Side-chain replacements in a minibinder for a Geobacillus OmpR/PhoB-type domain

The starting design is a 70-residue minibinder with two helices joined by a long loop: RFSPRYEFPSPEAFEAARNELRNEFWDFYFAAGAAAGGDDEDGDPRPFTEAEMQEFTNIARRILRKYEAQ

Its target is an OmpR/PhoB-type domain-containing protein from Geobacillus, or possibly one domain of it: MVFRDKLAEEDETYVILDMRRGQAVFHGPHDSVGLPRRLVKLLRYLLENAPKVKRYDAIIANVWGDEEAVRNENVKKMINKLRKKLEQCFSEPTDQIIVNVRGEGYLWNCKIPYRIIVCLDEYEYFI

This is the structural model for those sequences.
């Protein structure tokens, strides 16, 4: 039995993380924004685990790795940077997209699925 | 979505290929950033070099061929 993916035949809306040259551009429903690498680490971690709450210690491990002296306040600051970067991309306030669960951490609260655009063999792929 | 030249035996095979590609891409992206000295962790990242683009293309082809219909 053989299945084929139908190019451009499904009318689905995605948020897009455009990585075609290794430079991240996030395309939301209303606008686009470039992201620095640490914000990309944070964003993809939340996206990959949505809608699960990611606890502060898990975020620290994933975004900062084994860097010393990283505390919850560093997470809060980075989340606020990401929220601000994404403000133009959504009609909703971004604290409703990246939601704080008090005492625990953060989650990505958006039903729109995400895809990554990469270039392979001069073609664009959504992964 | 993949090039028309790749056919998959099931939706499950297609999703497995996508998930593996996504995981490999992230590993590649952050490894490439580390190779650049990590100096743009808080700044704008540099573009992939042509060699890096080719390396990921080769990895992706291997993954897609693993899952494609024979």

All structures here come from a model, and every effect on binding is predicted from them rather than measured.

The binder's first helix lays Phe25, Trp26 and Tyr29 across a hydrophobic patch formed by target Met19, Val40, Ile116 and Val118. Its acidic loop faces target Arg38 and Lys41, and its second helix rests on target Leu120 and Asp121. Each step alters the template, meaning the best design so far.

1. What happens with methionine in place of Phe14 and alanine in place of Glu41? Phe14 has no lasting contact, while Glu41 bonds to the backbone of target Arg38 and pairs with target Lys41. Result: The predicted effect is negative. Met14 only grazes the target, and Ala41 touches target Arg38 but loses both polar links, a likely cost on this basic surface.

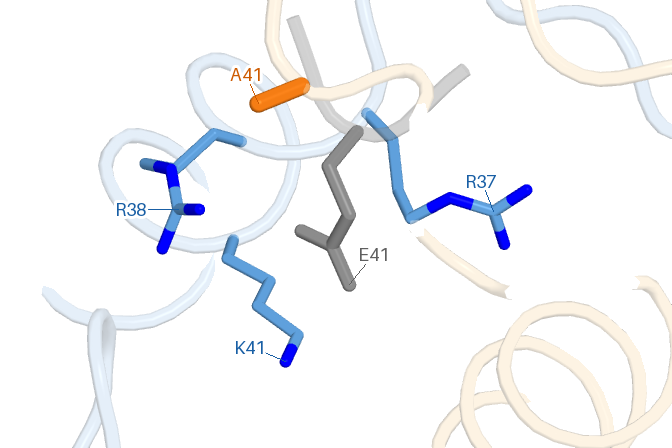
Alanine in place of Glu41 near target Arg38 and Lys41, with the old side chain gray, the new one orange and target residues blue. These views use one predicted model apiece and draw its polar contacts as dashes; the text counts only contacts that most of the models share.

2. What about tryptophan in place of Leu21 and tyrosine in place of Phe30? These first-helix residues touch target Ile127 and Lys41, respectively. Result: The pair is computed to be unfavorable. Tyr30 keeps its partner, but Trp21 moves to target Val118, and binder Arg18 and Arg22 lose contacts with target Ile127. The bulky indole may unsettle the target's chain end.

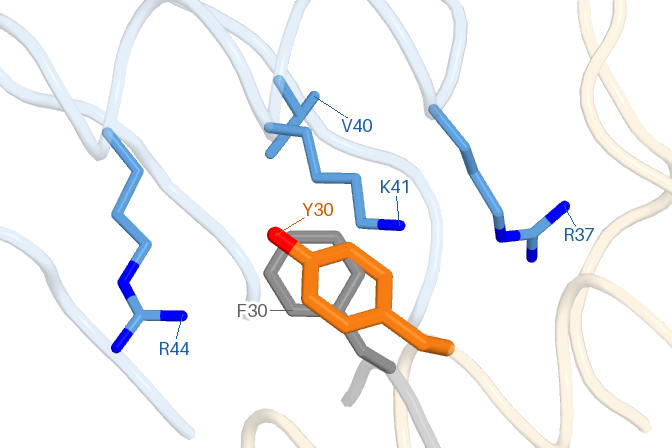
Tyrosine in place of Phe30, beside target Arg37 and Lys41.

3. How does the binder fare with tryptophan in place of Phe30 and glutamate in place of Gly38? Phe30 leans on target Lys41; Gly38, in the loop, has no regular partner. Result: The predicted effect is positive, and both replacements enter the template. Each reaches target Arg37, and Trp30 retains target Lys41. A broad ring and an acid plausibly suit these long, basic side chains, though their contributions cannot be separated.

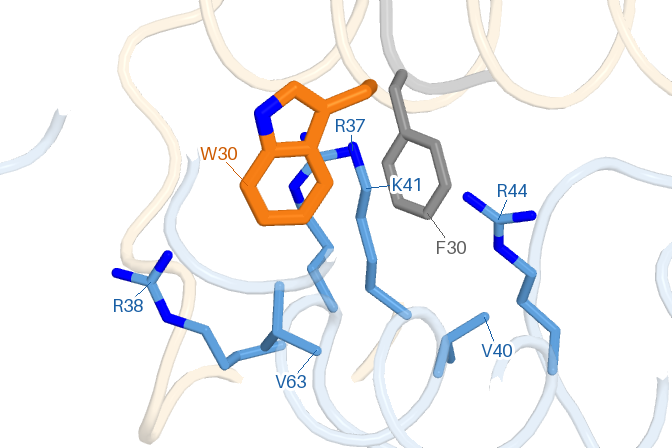
Tryptophan in place of Phe30, with target Arg37, Arg38 and Lys41.

4. What follows from tyrosine in place of Arg1, methionine in place of Phe14 and arginine in place of Gly43? Phe14 now contacts target Phe3 and Asp5, while Arg1 and Gly43 skim target Glu124 and Pro36. Result: This step is computed to be unfavorable. Tyr1 gains contacts, including target Leu7 and Phe126, but Met14 loses target Phe3. Arg43 brings positive charge near target Arg37, which may help outweigh the gains.

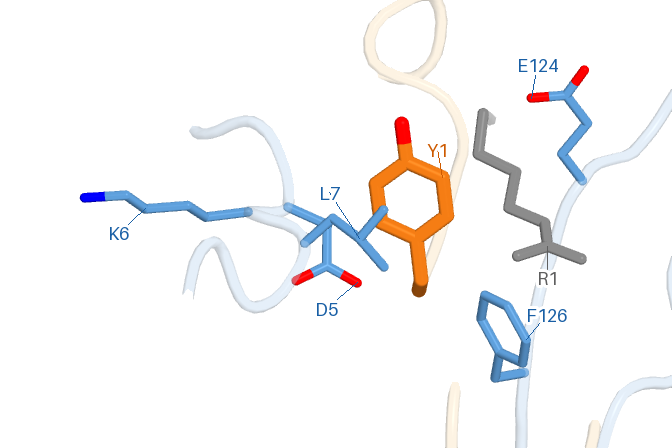
Tyrosine in place of Arg1 near target Leu7 and Phe126, with the old binder laid onto the new pose.

5. What if the loop carries isoleucine in place of Pro45 and tryptophan in place of Phe48? Pro45 meets target Gln23 and Gly34, and Phe48 meets target Arg21 and Gly22. Result: Here the predicted effect is negative. Trp48 keeps the same partners, while the Ile45 side chain turns to target Arg37. Losing proline's rigidity may loosen the loop.

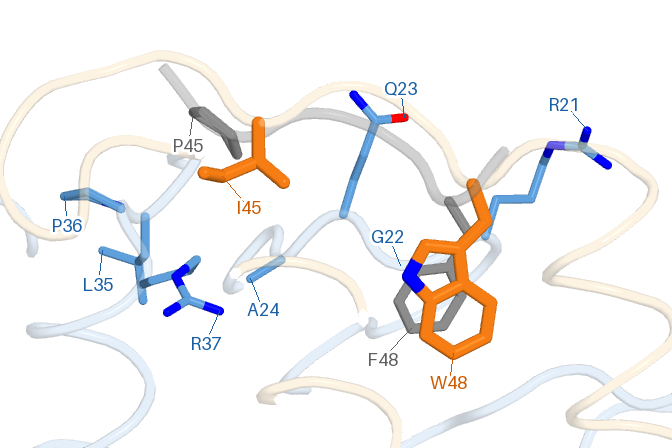
Isoleucine in place of Pro45 and tryptophan in place of Phe48, with target Arg21, Gln23 and Arg37.

6. What comes of tryptophan in place of Tyr6, leucine in place of Arg22 and glutamine in place of Pro47? Tyr6 touches target Tyr125, Arg22 target Glu48 and Ile127, and Pro47 target Gln23. Result: The predicted effect is about neutral, so the template stays. Trp6 disengages, Leu22 trades target Glu48 for Val118, and Gln47 hydrogen-bonds to target Arg21. Gains and losses may cancel.

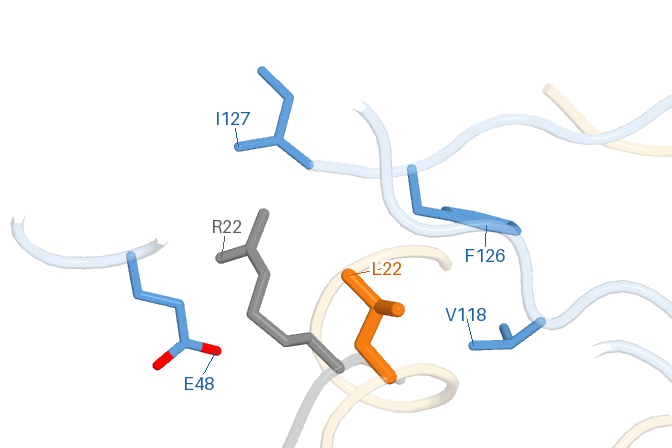
Leucine in place of Arg22, with target Glu48, Val118 and Ile127.

7. How about leucine in place of Phe2, aspartate in place of Tyr29 and tyrosine in place of Phe48? Phe2 lies against target Glu124 and Phe126, Tyr29 against target Met19, Arg37 and Val40, and Phe48 against target Arg21 and Gly22. Result: The combination is computed to be favorable and becomes the template. Leu2 makes little contact and Tyr48 keeps its partners. Binder Asp29 and Glu38 both form salt bridges with target Arg37, a plausible but unisolated source of the gain.

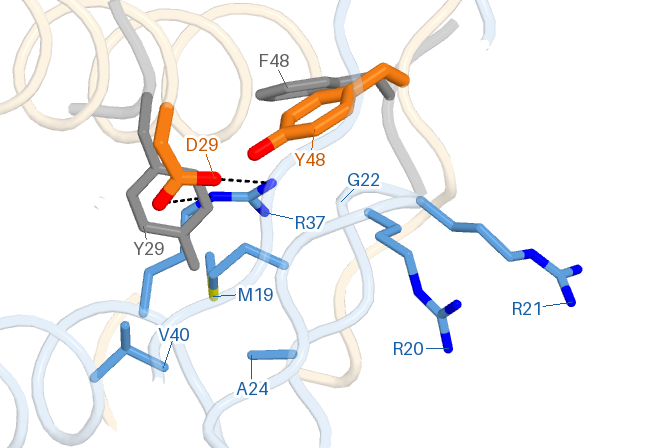
Aspartate in place of Tyr29 and tyrosine in place of Phe48, with target Arg21 and Arg37.

8. What do lysine in place of Phe14 and aspartate in place of Glu41 do? Phe14 covers target Met1 and Phe3; Glu41 touches target Arg38 and Met78 and pairs with target Lys81. Result: Their predicted effect is strongly negative. Asp41 pairs with target Arg38 instead. Lys14 leaves target Met1, as do binder Phe8 and Pro11, suggesting a disturbed hold on the target's N-terminus.

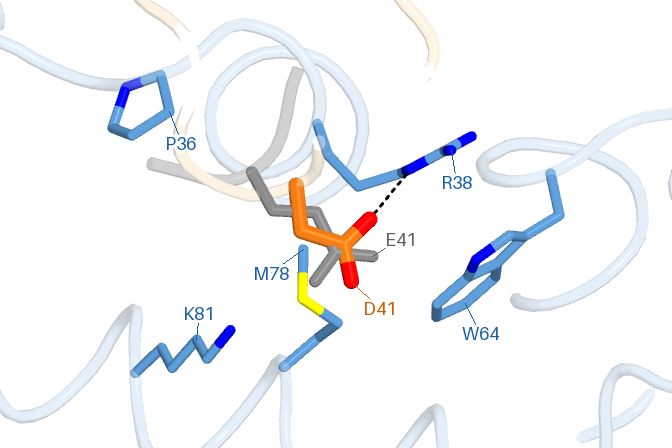
Aspartate in place of Glu41, with target Arg38, Met78 and Lys81.

9. And if aspartate in place of Glu41 comes with threonine in place of Gly43? Glu41 bridges to target Lys81, and Gly43 brushes target Pro36. Result: This pair is computed to be unfavorable. Asp41 keeps the bridge and Thr43 stays peripheral, so their contacts offer no clear explanation, although binder Asp40 loses a backbone bond to target Arg37.

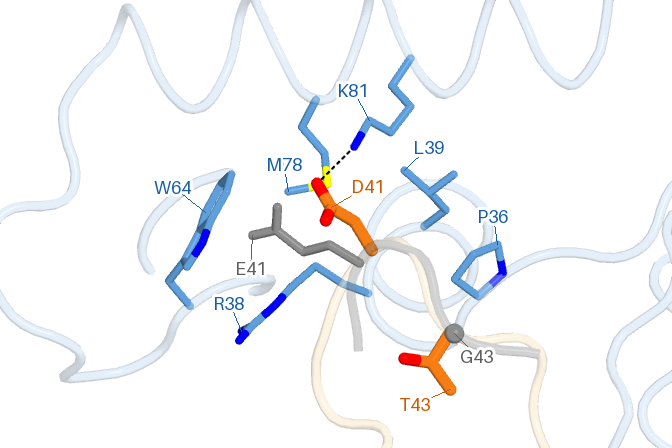
Aspartate in place of Glu41 and threonine in place of Gly43, with target Pro36 and Lys81.

10. What should we expect from proline in place of Ser3, threonine in place of Gly43 and leucine in place of Asp44? Ser3 touches target Tyr123, Gly43 grazes target Pro36, and Asp44 has no settled partner. Result: The predicted effect is negative. Pro3 and Thr43 change few contacts, and Leu44 gains target Gly34 through Pro36. Contacts lost with target Met1 and Val2 may count for more.

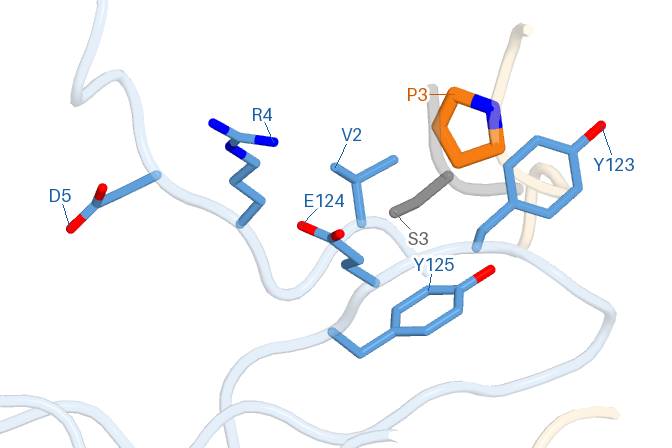
Proline in place of Ser3, near target Val2 and Tyr123.

11. What happens with threonine in place of Leu21 and asparagine in place of Arg61? Leu21 contacts target Phe3 and Ile127; Arg61, on the second helix, pairs with target Asp121. Result: The step is computed to be highly unfavorable. Thr21 loses both hydrophobic partners, and neutral Asn61 cannot form the salt bridge. Either loss could be responsible.

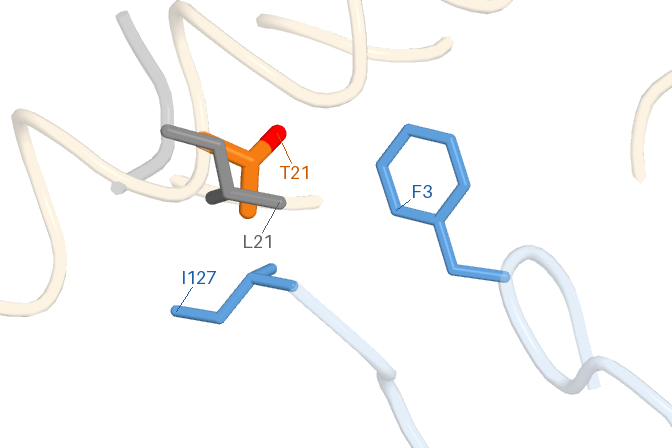
Threonine in place of Leu21, with target Phe3 and Ile127.

12. How does lysine in place of Phe14 fare alongside glutamate in place of Asp42? Phe14 rests on target Met1 and Phe3, and Asp42 pairs with target Lys81. Result: A large negative effect is predicted. Lys14 bridges to target Asp5 but gives up target Phe3, and Glu42 disengages. The new charge pair apparently cannot repay those losses.

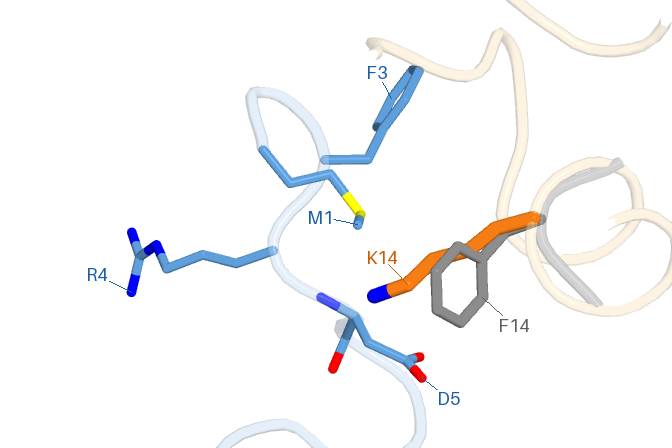
Lysine in place of Phe14 near target Met1, Phe3 and Asp5, with the old binder laid onto the new pose.

13. What about isoleucine in place of Phe14 and glutamine in place of Glu38? The ring meets target Met1 and Phe3, and the acid pairs with target Arg37. Result: Together they are computed to be strongly unfavorable. Ile14, although hydrophobic, finds no lasting contact, and uncharged Gln38 loses the salt bridge. Both shape and charge may matter.

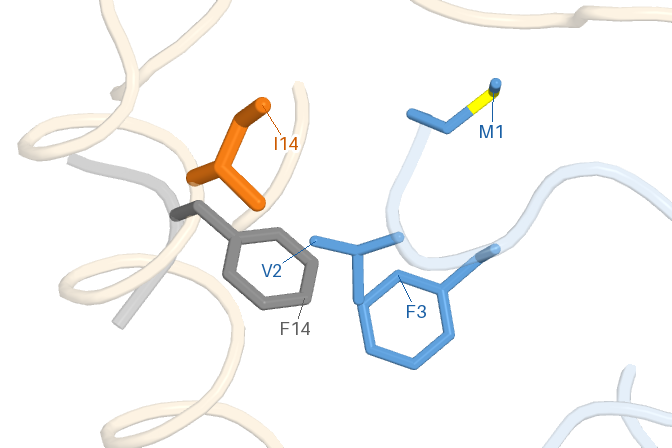
Isoleucine in place of Phe14, with target Met1, Val2 and Phe3.

14. What follows from glutamate in place of Phe14 and methionine in place of Leu64? Both old residues touch target Phe3, Leu64 from the second helix. Result: The predicted effect is roughly nil, and the template is unchanged. Glu14 leaves the interface, while binder Met64, Ser3 and Leu21 gather at target Tyr125, perhaps compensating for the missing ring.

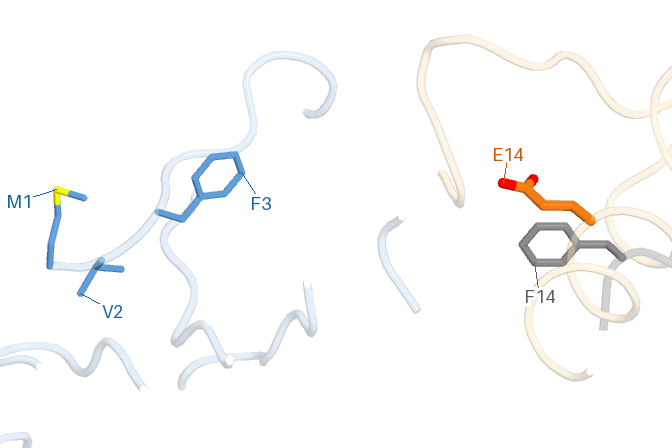
Glutamate in place of Phe14, with target Met1, Val2 and Phe3.

15. What if we take lysine in place of Ser3, serine in place of Gly33 and glutamine in place of Glu38? Ser3 contacts target Tyr123; Gly33 skims target Arg37, the salt-bridge partner of Glu38. Result: The predicted effect is sharply negative. The binder shifts, Lys3 makes only glancing contact, and Gln38 disengages. Ser33 hydrogen-bonds to target Arg37, possibly a poor substitute for the charge pair.

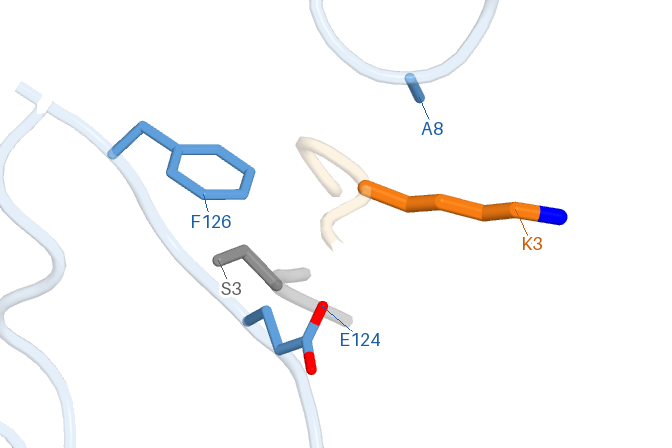
Lysine in place of Ser3 near target Ala8 and Glu124, with the old binder laid onto the new pose.

16. What comes of glutamate in place of Trp30 and methionine in place of Thr57? Trp30 spans target Arg37, Arg38 and Lys41, while Thr57 brushes target Leu120 and Asp121. Result: This is computed to be very unfavorable. Met57 fits more closely against its partners, but Glu30 holds none of the basic residues. Position 30 seems to need a broad surface more than a complementary charge.

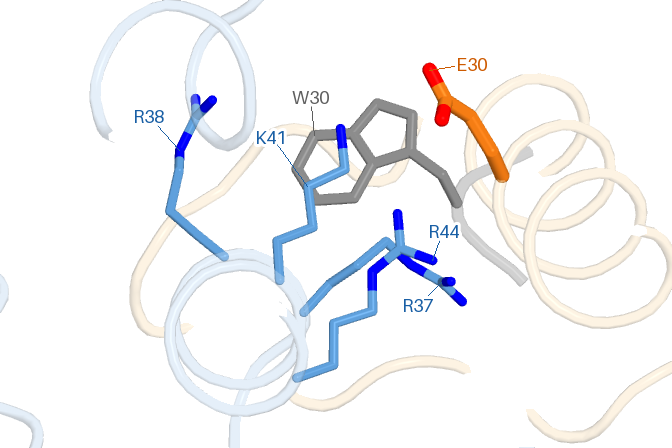
Glutamate in place of Trp30, with target Arg37, Arg38 and Lys41.

17. How does the first helix respond to phenylalanine in place of Trp26 and valine in place of Ala32? Trp26 touches target Met19, Val40, Arg44, Ile116 and Ile127 and hydrogen-bonds to target Glu48; Ala32 grazes target Arg37. Result: The predicted effect is positive, and both join the template. Phe26 keeps those partners except target Glu48 and Ile127, and Val32 stays marginal. Binder Arg22 gains target Tyr114 and Ile116, perhaps because the smaller ring leaves room.

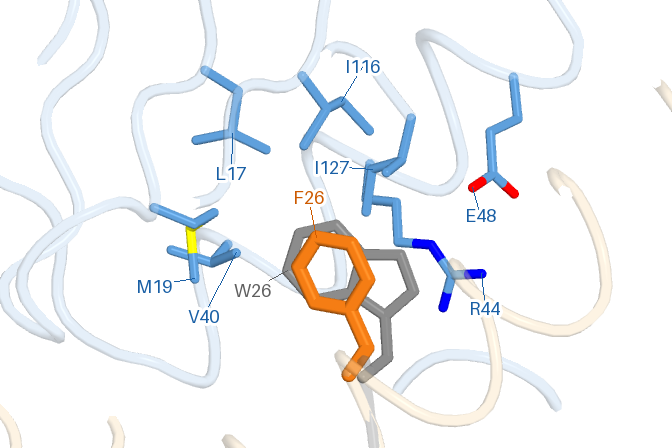
Phenylalanine in place of Trp26, with target Met19, Val40, Arg44 and Ile116.

18. What about glutamate in place of Trp30, aspartate in place of Val32 and leucine in place of Arg46? Trp30 covers target Arg37, Arg38 and Lys41; Val32 lightly touches target Arg37, and Arg46 skirts target Arg21 through Gln23. Result: The set is computed to be highly unfavorable. The binder cannot be placed reliably, so no new contacts can be read. Losing the indole is one suspect, as in step 16.

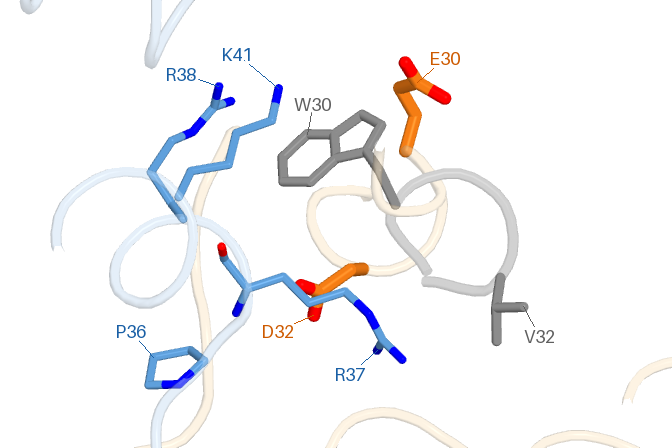
Glutamate in place of Trp30 and aspartate in place of Val32 near target Arg37 and Lys41, with the variant laid onto the earlier design's pose.

19. What happens with alanine in place of Phe14 and leucine in place of Phe26? Phe14 lies along target Met1 through Phe3, and Phe26 sits on the hydrophobic patch. Result: The predicted effect is strongly negative. Ala14 loses contact and Leu26 keeps only target Arg44, suggesting that the smaller side chains leave hydrophobic surface uncovered.

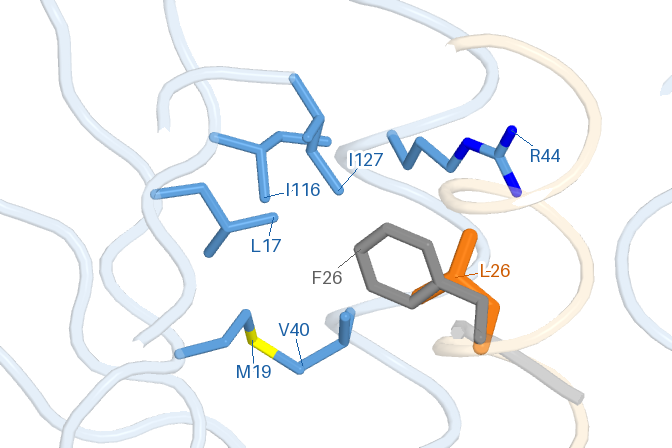
Leucine in place of Phe26, with target Met19, Val40, Arg44 and Ile116.

The best design overall comes from step 17 and is predicted to bind far better than the start: RLSPRYEFPSPEAFEAARNELRNEFFDFDWAVGAAAGEDDEDGDPRPYTEAEMQEFTNIARRILRKYEAQ

It carries Leu2, Phe26, Asp29, Trp30, Val32, Glu38 and Tyr48, and its interface is modelled with confidence.

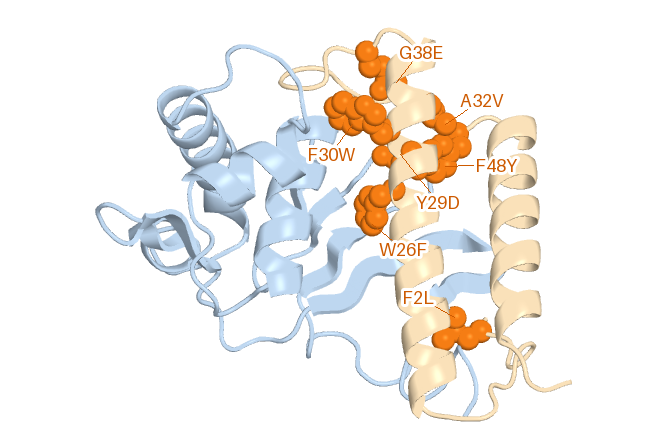
The final complex, with the target pale blue, the binder pale orange and side chains that differ from the start as orange spheres.

What does this target want from a binder? The predictions favor a first helix with hydrophobic Leu21 against target Phe3 and Ile127, Phe25 and Phe26 on the patch around target Met19, and Trp30 across target Arg37, Arg38 and Lys41. Around that core they favor charge pairs: binder Asp29 and Glu38 with target Arg37, binder Asp40, Glu41 and Asp42 with target Arg38 or Lys81, and binder Arg61 with target Asp121. Phenylalanine at binder position 14 suits the target's N-terminus, though one variant does about as well without it.

The predictions argue against an acid at binder position 30, threonine or tryptophan at 21, leucine at 26, neutralizing or resizing the loop's acids, and replacing its Gly43 or Pro45. Because every step combines replacements, each of these preferences remains an inference.